User: What is the target, and where is the site? I have these sequences.

Target: MAWALRLRVNPKIIRVQEMRRKWGSCSSSGIVTLALDLMEQDDSFQDYVIVHELLHLRFPTHGKMFKALMTAHVPGWRKHDINR

Starting nanobody: EVQLVESGGGLVQTGDSLRLSCAASGSNVTIEKPAWFRQAPGKQRELVARVFILGIPVYADFAKVRFTISRDTAKQTVYLQMSSLRPEDTAVYYCAVRHEGREYWGQGTQVTVSS

The two are predicted to dock like this:
């Protein structure tokens, strides 16, 4: 899993299901959930949601390291909103 | 313009394995966010798997253990390795890729799993 090593994350499960309030979520138990209709969104937004939720496995808040990694992997990420 | 051609479908028995291939061609084509979808008769098309940024694979629940999406960039080909096939996996399987913000689809390949 080269991507897990690059982000230094180890999700227990990544799943897809209907979500009405958010495009994705990350539980403290390591479950990352992605909205089913995220698959129909543009590429930059998909990238934002996926990296955003994966990084929350390590960084519960939007501190300096979270922001630095988001910027490195998803340039321009601040224009996006995880809420629907 | 991207053209996708699926192959590898057919009639198999419960418990068999099958590997689907999807060859991509066209002007300046690159395989971005390759995916497999399926559609059983009378049902809506559903995601099987998609590869996202950094090569992160995401699977539907039914596929998570039994199916593997992969690609060979040298051949511009996307694969779906299916194992432990069940009659419920009977469907037309479609390959999809993104290119320049647009999604392209193949014509589909039939997979039929007999009991």
């Amino acid at each position: 899993m080269a991507w897990a090593l690059r982000l230094r994350v180890n999700p227990k499960i990544i799943r897809v299901q209907e979500m009405r309030r958010k495009w994705g979520s990350c539980s403290s138990s390591g479950i990352v959930t992605l909205a089913l209709d995220l698959m129909e969104q543009d590429d930059s937004f998909q990238d934002y949601v996926i990296v955003h939720e994966l990084l929350h496995l390590r960084f519960p808040t939007h501190g300096k390291m979270f922001k630095a990694l988001m910027t490195a992997h998803v340039p321009g990420w601040r224009k996006h909103d995880i809420n629907r | 313009e991207v053209q996708l051609v699926e192959s590898g479908g057919g009639l198999v028995q419960t418990g068999d394995s099958l590997r689907l291939s999807c060859a991509a061609s066209g002007s300046n084509v690159t395989i971005e966010k390759p995916a497999w979808f399926r559609q059983a008769p009378g049902k809506q098309r559903e995601l099987v798997a998609r590869v996202f940024i950094l090569g992160i694979p995401v699977y539907a629940d039914f596929a998570k253990v039994r199916f593997t999406i992969s690609r060979d960039t040298a051949k511009q080909t996307v694969y779906l390795q299916m194992s432990s096939l069940r009659p419920e996996d009977t469907a037309v399987y479609y390959c999809a890729v993104r290119h320049e913000g647009r999604e392209y689809w193949g014509q589909g390949t039939q997979v039929t799993v007999s009991s």

Advisor: It is a bacterial YgjP-like metallopeptidase domain-containing protein, possibly just one domain of it. The site is mostly helical, with adjoining strand and loop residues. It includes nonpolar side chains such as Trp3, Leu7, Met39 and Ile50, and acidic ones such as Glu40, Asp43 and Asp47.

All structures and binding effects here are predictions, and none is measured. Nanobody numbering is sequential along the chain. Each mutant is compared with the parent sequence, meaning the best design so far.

User: What happens with Pro34 to Val in the binder's CDR1, together with His99 to Asn in CDR3?

Advisor: Computed binding goes down. Neither position holds a steady target contact before or after, but the binder's Lys33 loses its hydrogen bonds to the target's Gln46 and Asp43 backbone. The effect may be indirect, through loop shape, and neither edit can be singled out.

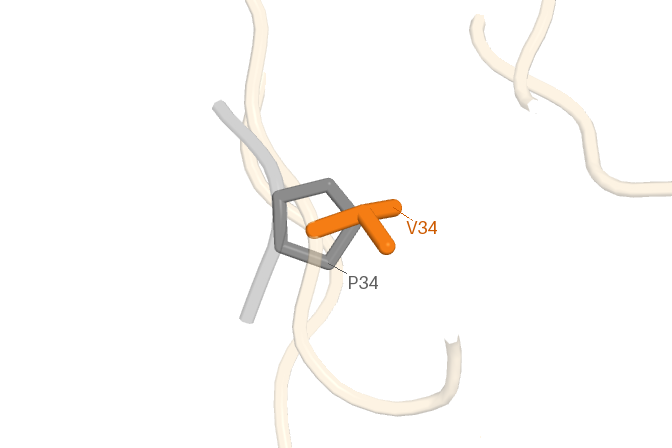
Pro34 to Val, with no target residue near enough to draw; close-ups show old side chains in gray, new ones in orange and target residues in blue. The close-ups each come from a single predicted structure, whose polar contacts are dashed; the text goes by what most predictions agree on, which may be fewer bonds.

User: And Lys33 to Leu, in CDR1?

Advisor: Predicted affinity falls sharply, and no reliable complex emerges. Lysine forms salt bridges with the target's Asp43 and Asp47, along with those hydrogen bonds. Leucine offers neither charge nor a side-chain donor, which probably suits this acidic patch poorly.

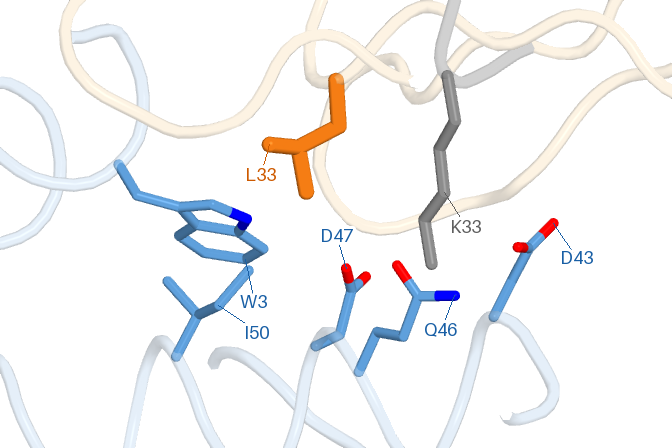
Lys33 to Leu, with the target's Asp43, Gln46 and Asp47.

User: What about Phe52 to Asn with Leu54 to Asn, both in CDR2?

Advisor: This mutant is predicted to bind far worse, and its placement is uncertain. Phe52 rests against the target's Met39, Gln46 and Ile50, and the binder's Leu54 against Leu7 and His73. Polar amides likely fit these largely nonpolar surfaces badly, though the pair hides which edit matters more.

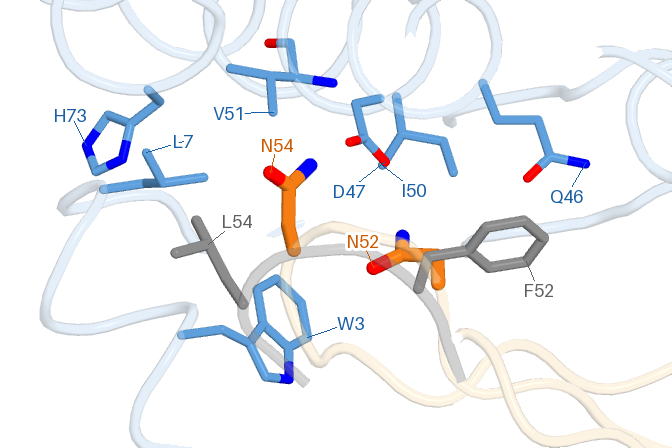
Phe52 to Asn and Leu54 to Asn, overlaid on the parent's pose near the target's Leu7, Ile50 and His73.

User: How does Leu54 to Phe fare alongside Val58 to Ile, also in CDR2?

Advisor: Predicted affinity increases, so this becomes the parent sequence. Phe54 keeps the target's Leu7 and His73 and reaches Arg6, while Ile58 keeps Ile14 and Leu34 and adds Ile50. Both larger side chains plausibly fill more space, but their contributions aren't separated.

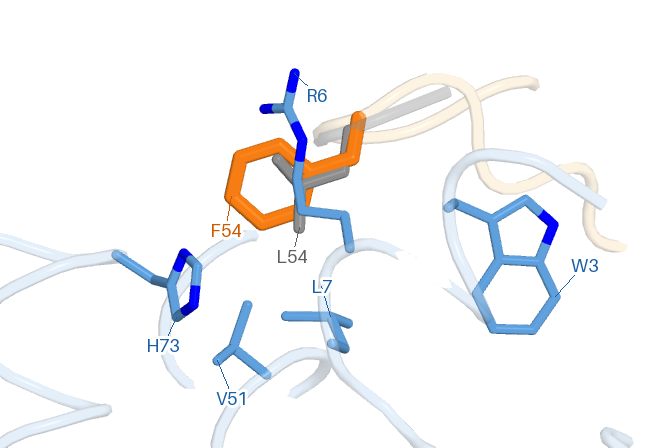
Leu54 to Phe, with the target's Arg6, Leu7 and His73.

User: Suppose we take Phe54 to Gln and, in CDR3, Arg98 to Met?

Advisor: Computed binding goes down steeply, leaving no trustworthy pose. Glutamine replaces the ring beside the target's Leu7 and His73. Methionine removes the charge and donors that Arg98 uses for a salt bridge to Asp43 and hydrogen bonds to the Met39 and Gln41 backbone. Either loss could be responsible.

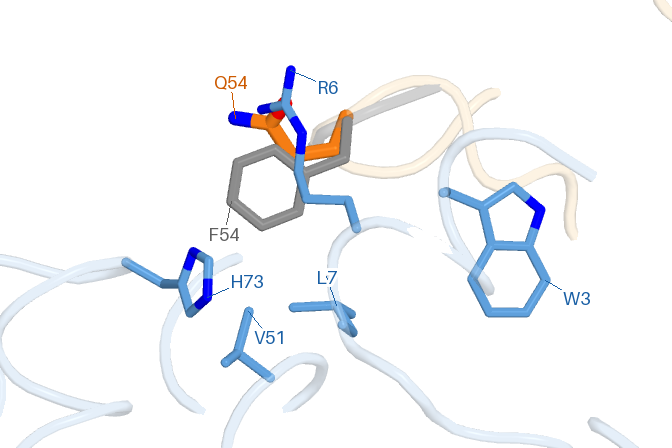
Phe54 to Gln, superimposed on the parent's pose by the target's Arg6, Leu7 and His73.

User: What does Phe54 to Ile do alone?

Advisor: It is predicted to impair binding severely, with no dependable arrangement of the chains. Isoleucine is hydrophobic too, yet both leucine and phenylalanine give a pose here. Branching close to the backbone may keep it from fitting against the target's Leu7 and His73.

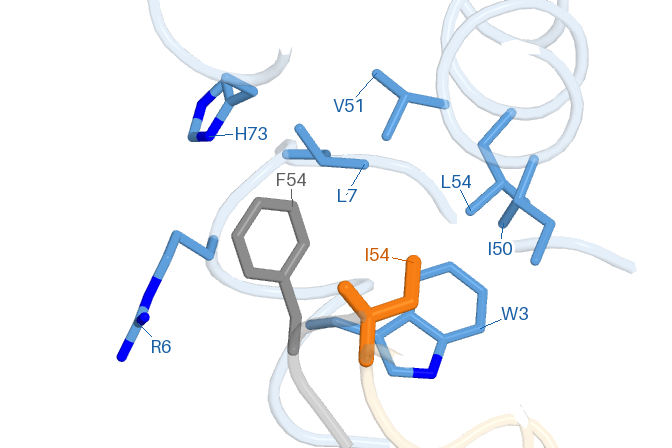
Phe54 to Ile, with the target's Trp3, Leu7 and His73.

User: And Lys33 to Ala?

Advisor: Predicted affinity decreases greatly, and the pose is again unreliable. Small alanine fails as bulky leucine does, which points to the missing charged amine beside the target's Asp43 and Asp47 rather than to crowding.

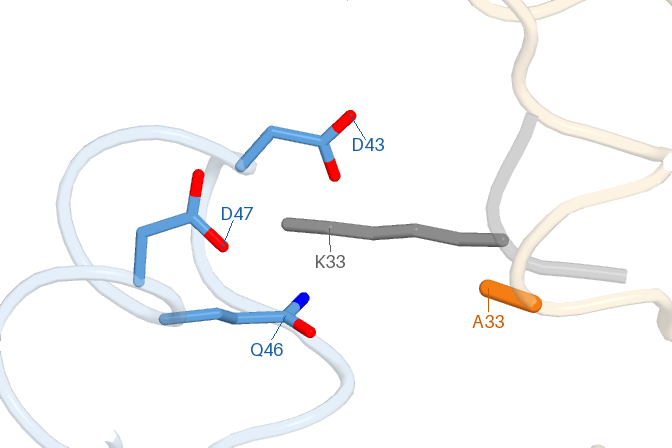
Lys33 to Ala, with the target's Asp43, Gln46 and Asp47.

User: How about Ile53 to Arg, in CDR2?

Advisor: The mutant is predicted to bind much worse and has no convincing pose. Ile53 lies against the target's Asp47 and Val51. Arginine could in principle pair with the aspartate, but this spot seems to need a compact nonpolar group.

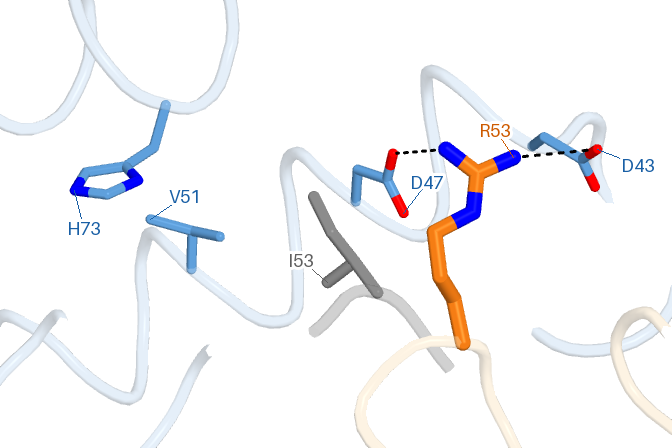
Ile53 to Arg, with the target's Asp47, Val51 and His73.

User: What comes of Phe52 to Val?

Advisor: Computed binding goes up, and the edit is carried forward. Valine keeps the target's Met39 and Ile50 but gives up Gln46. The binder's framework engages further: Phe37 meets Glu40, Arg45 forms a salt bridge with it, and Leu47 reaches Leu36. The smaller side chain may let the nanobody settle differently, outweighing lost contacts such as binder Pro57 with target Trp3 and binder Ile58 with target Ile14.

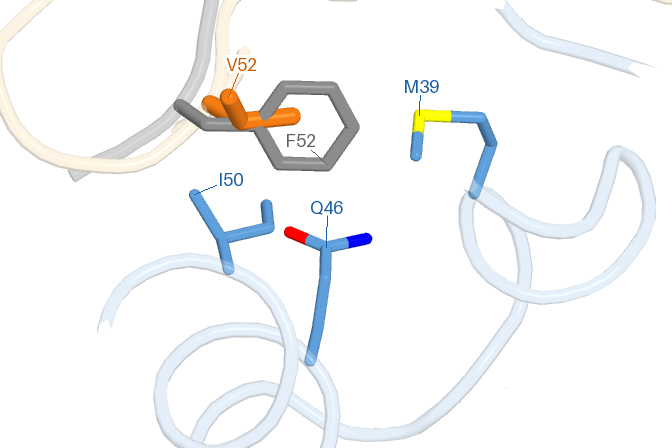
Phe52 to Val, with the target's Met39, Gln46 and Ile50.

User: And Val52 to Thr combined with Ile58 to Val?

Advisor: Predicted affinity drops a long way, with no credible complex. Threonine resembles valine in shape but brings a hydroxyl toward the target's Met39 and Ile50. Meanwhile the binder's position 58, now against Val16 and Met39, shrinks. Burying a polar group may be costly, but this pair doesn't isolate that.

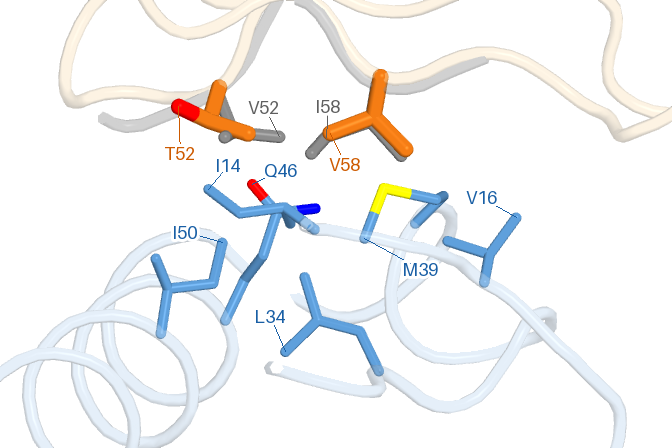
Val52 to Thr and Ile58 to Val, laid over the parent's pose near the target's Val16, Met39 and Ile50.

User: What about Tyr59 to Arg, in CDR2?

Advisor: Computed binding is essentially unchanged, and the parent sequence stays. Either side chain only grazes the target's Val16, so its chemistry probably matters little here.

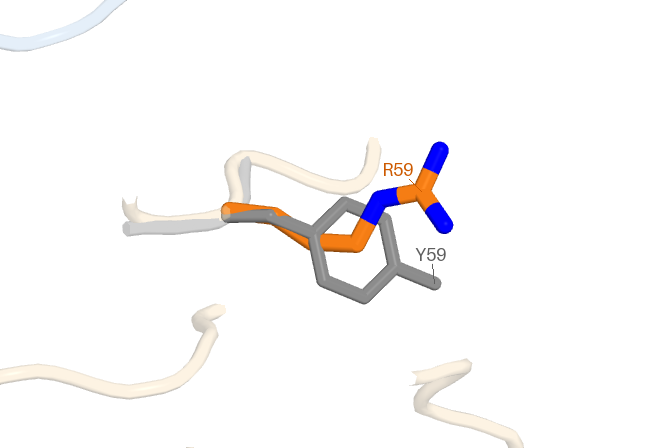
Tyr59 to Arg, with no target residue close enough to show.

User: How do Thr30 to Asn in CDR1 and Pro57 to Glu in CDR2 do together?

Advisor: They are predicted to improve binding, and both join the parent sequence. Neither position touches the target steadily, before or after. The binder's Ile56 gains contact with the target's Ile14 and its Arg98 nestles against Asp43, while its Lys33 loses the hydrogen bond to Gln46. These shifts don't clearly explain the gain or assign it to either edit.

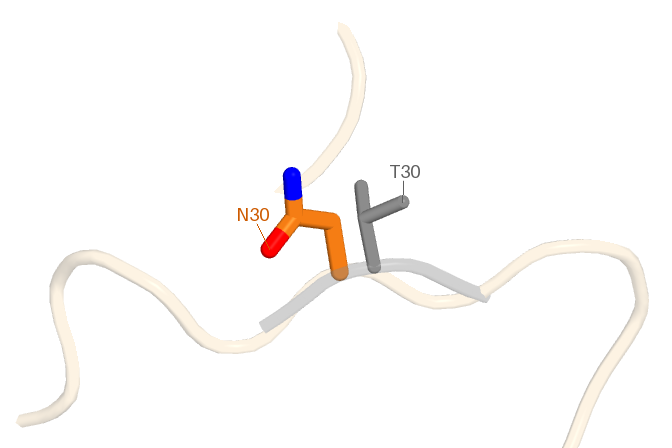
Thr30 to Asn, with no target residue within drawing range.

User: And Ile56 to Leu with Ile58 to Val, both in CDR2?

Advisor: Predicted affinity decreases. Leu56 keeps the target's Ile14 but loses Trp3, whereas Val58 retains Val16 and Met39. The binder's Arg98 also sits less snugly on Asp43, though its Lys33 regains the bond to Gln46. Losing the tryptophan contact is a plausible cause, but the shorter Val58 may contribute.

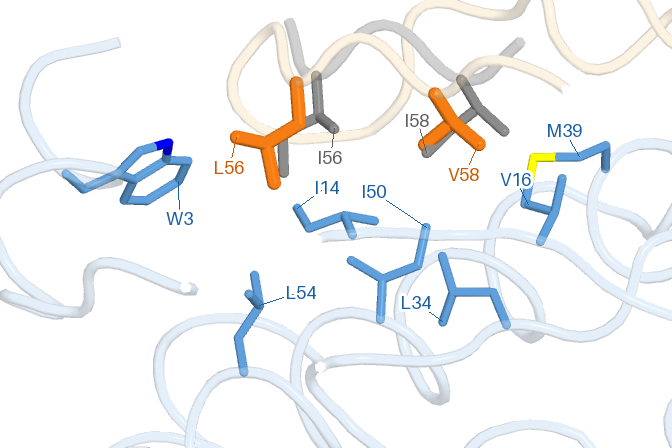
Ile56 to Leu and Ile58 to Val, with the target's Trp3, Ile14, Val16 and Met39.

User: What happens with Arg98 to Gly?

Advisor: This mutant is predicted to bind worse. Arginine lies along the target's Asp43, pairs with its charge and donates a hydrogen bond to the Gln41 backbone. Glycine makes no steady contact. A pose survives, suggesting that Arg98 helps but is less critical than Lys33.

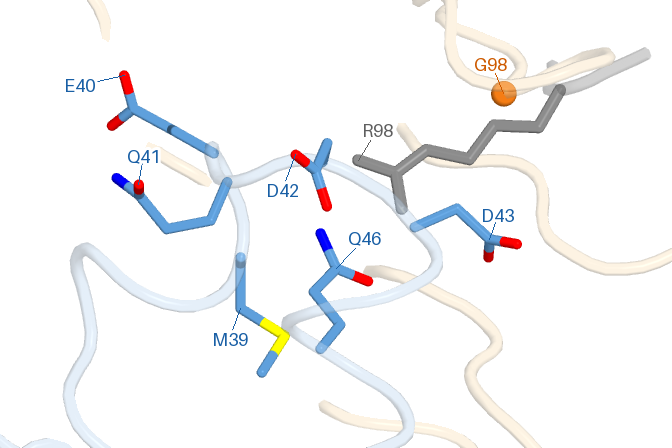
Arg98 to Gly, with the target's Gln41, Asp42 and Asp43.

User: And Phe54 to Leu?

Advisor: Computed binding goes down. In this parent, the ring spans the target's Trp3, Leu7, Val51, Leu54 and His73, while leucine keeps only Trp3 and Leu7. The binder's Ile56 also leaves Ile14, and its Arg98 loosens against Asp43. This lone edit supports a benefit from the ring, probably through broader coverage.

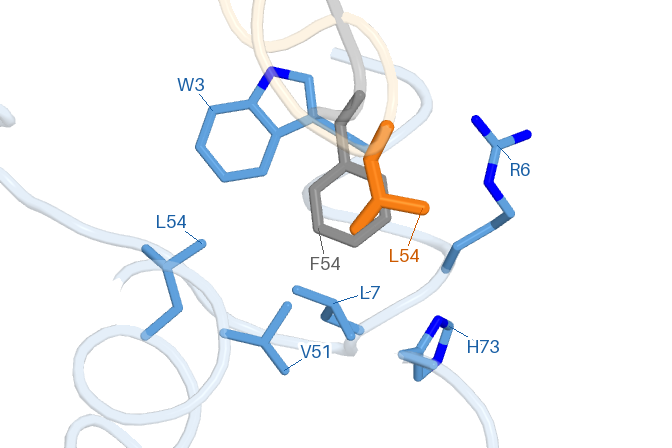
Phe54 to Leu, with the target's Trp3, Leu7, Val51, Leu54 and His73.

User: What does Ile53 to Val do?

Advisor: Predicted affinity falls. Valine keeps the target's Asp47 and Ile50 and even adds Val51, so the contacts don't explain the result. The smaller side chain may simply bury less surface.

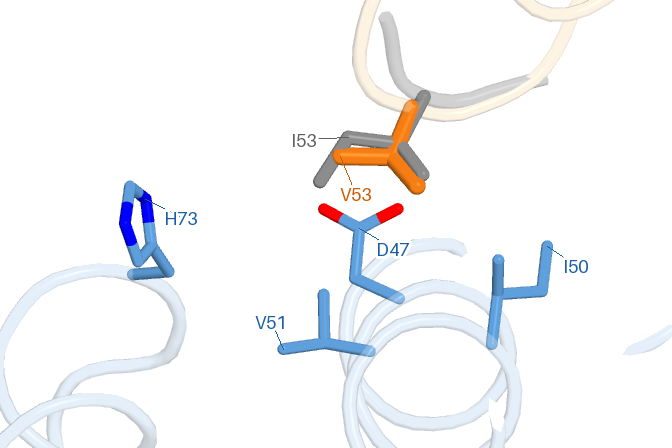
Ile53 to Val, with the target's Asp47, Ile50 and Val51.

User: How about Phe54 to Val with Ile58 to Leu?

Advisor: Together they are predicted to impair binding heavily. Val54 reaches only the target's Trp3, and although Leu58 adds Leu34 to Val16 and Met39, the pose shifts. The binder's Phe37 leaves Glu40 and its Ile56 leaves Trp3. Losing the ring is the likelier cause, given the earlier isoleucine result, but Leu58 isn't tested alone.

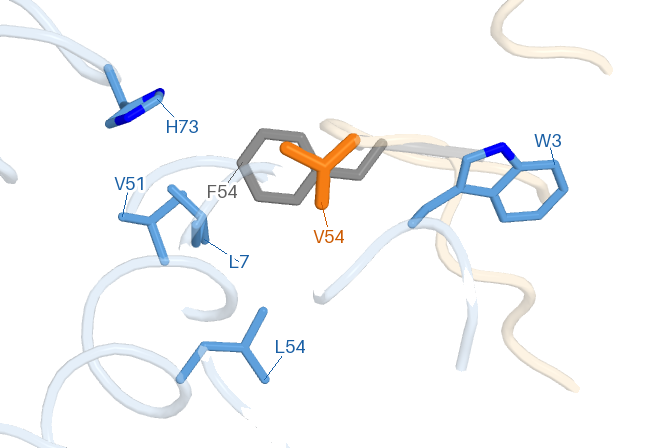
Phe54 to Val, with the target's Trp3, Leu7 and His73.

User: And Val52 to Thr with Phe54 to Leu?

Advisor: Computed binding goes down drastically, and no pose can be trusted. Phe54 to Leu alone costs less in the same parent, so threonine appears to add to the damage. Its hydroxyl probably finds no good partner by the target's Met39 and Ile50.

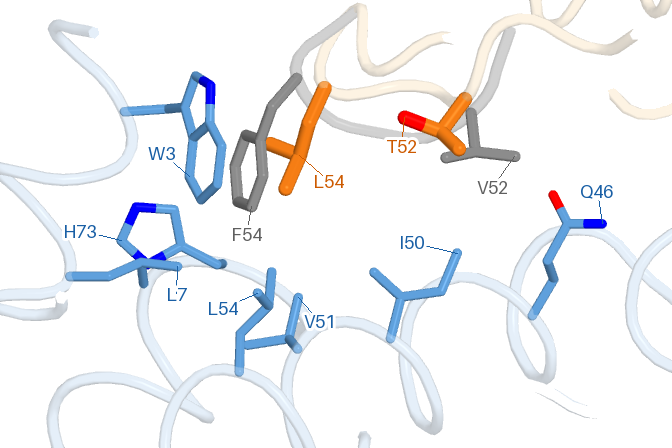
Val52 to Thr and Phe54 to Leu, placed on the parent's pose near the target's Trp3, Leu7, Ile50 and His73.

User: Which design comes out best overall?

Advisor: The one carrying Thr30 to Asn, Phe52 to Val, Leu54 to Phe, Pro57 to Glu and Val58 to Ile. It is predicted to bind far better than the starting nanobody, and its modelled interface is confident.

Its sequence is: EVQLVESGGGLVQTGDSLRLSCAASGSNVNIEKPAWFRQAPGKQRELVARVVIFGIEIYADFAKVRFTISRDTAKQTVYLQMSSLRPEDTAVYYCAVRHEGREYWGQGTQVTVSS

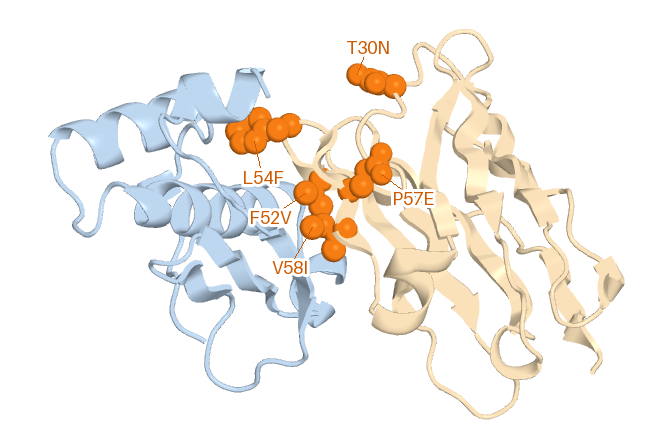
The whole final complex, with the target in pale blue, the binder in pale orange and side chains that differ from the start as orange spheres.

User: So what does this target want from a binder?

Advisor: The predictions favor positive charge facing the acidic patch. Above all that means binder Lys33 against the target's Asp43 and Asp47, supported by binder Arg98 at Asp43.

They also favor a closely fitted nonpolar CDR2: a small valine at 52 against the target's Met39 and Ile50, isoleucine at 53 by Asp47 and Ile50, and phenylalanine at 54 spanning Trp3 to His73. Binder Ile56 and Ile58 cover the target's Trp3, Ile14, Val16 and Met39, though their evidence comes from paired edits. The binder's Phe37, Arg45, Leu47 and Arg50 add modelled contacts around the target's Leu36, Met39 and Glu40, but remain untested.

The predictions argue against removing the charge at binder positions 33 or 98, placing polar side chains at 52 to 54, shortening Ile53, or replacing Phe54 with an aliphatic residue, especially one branched near the backbone.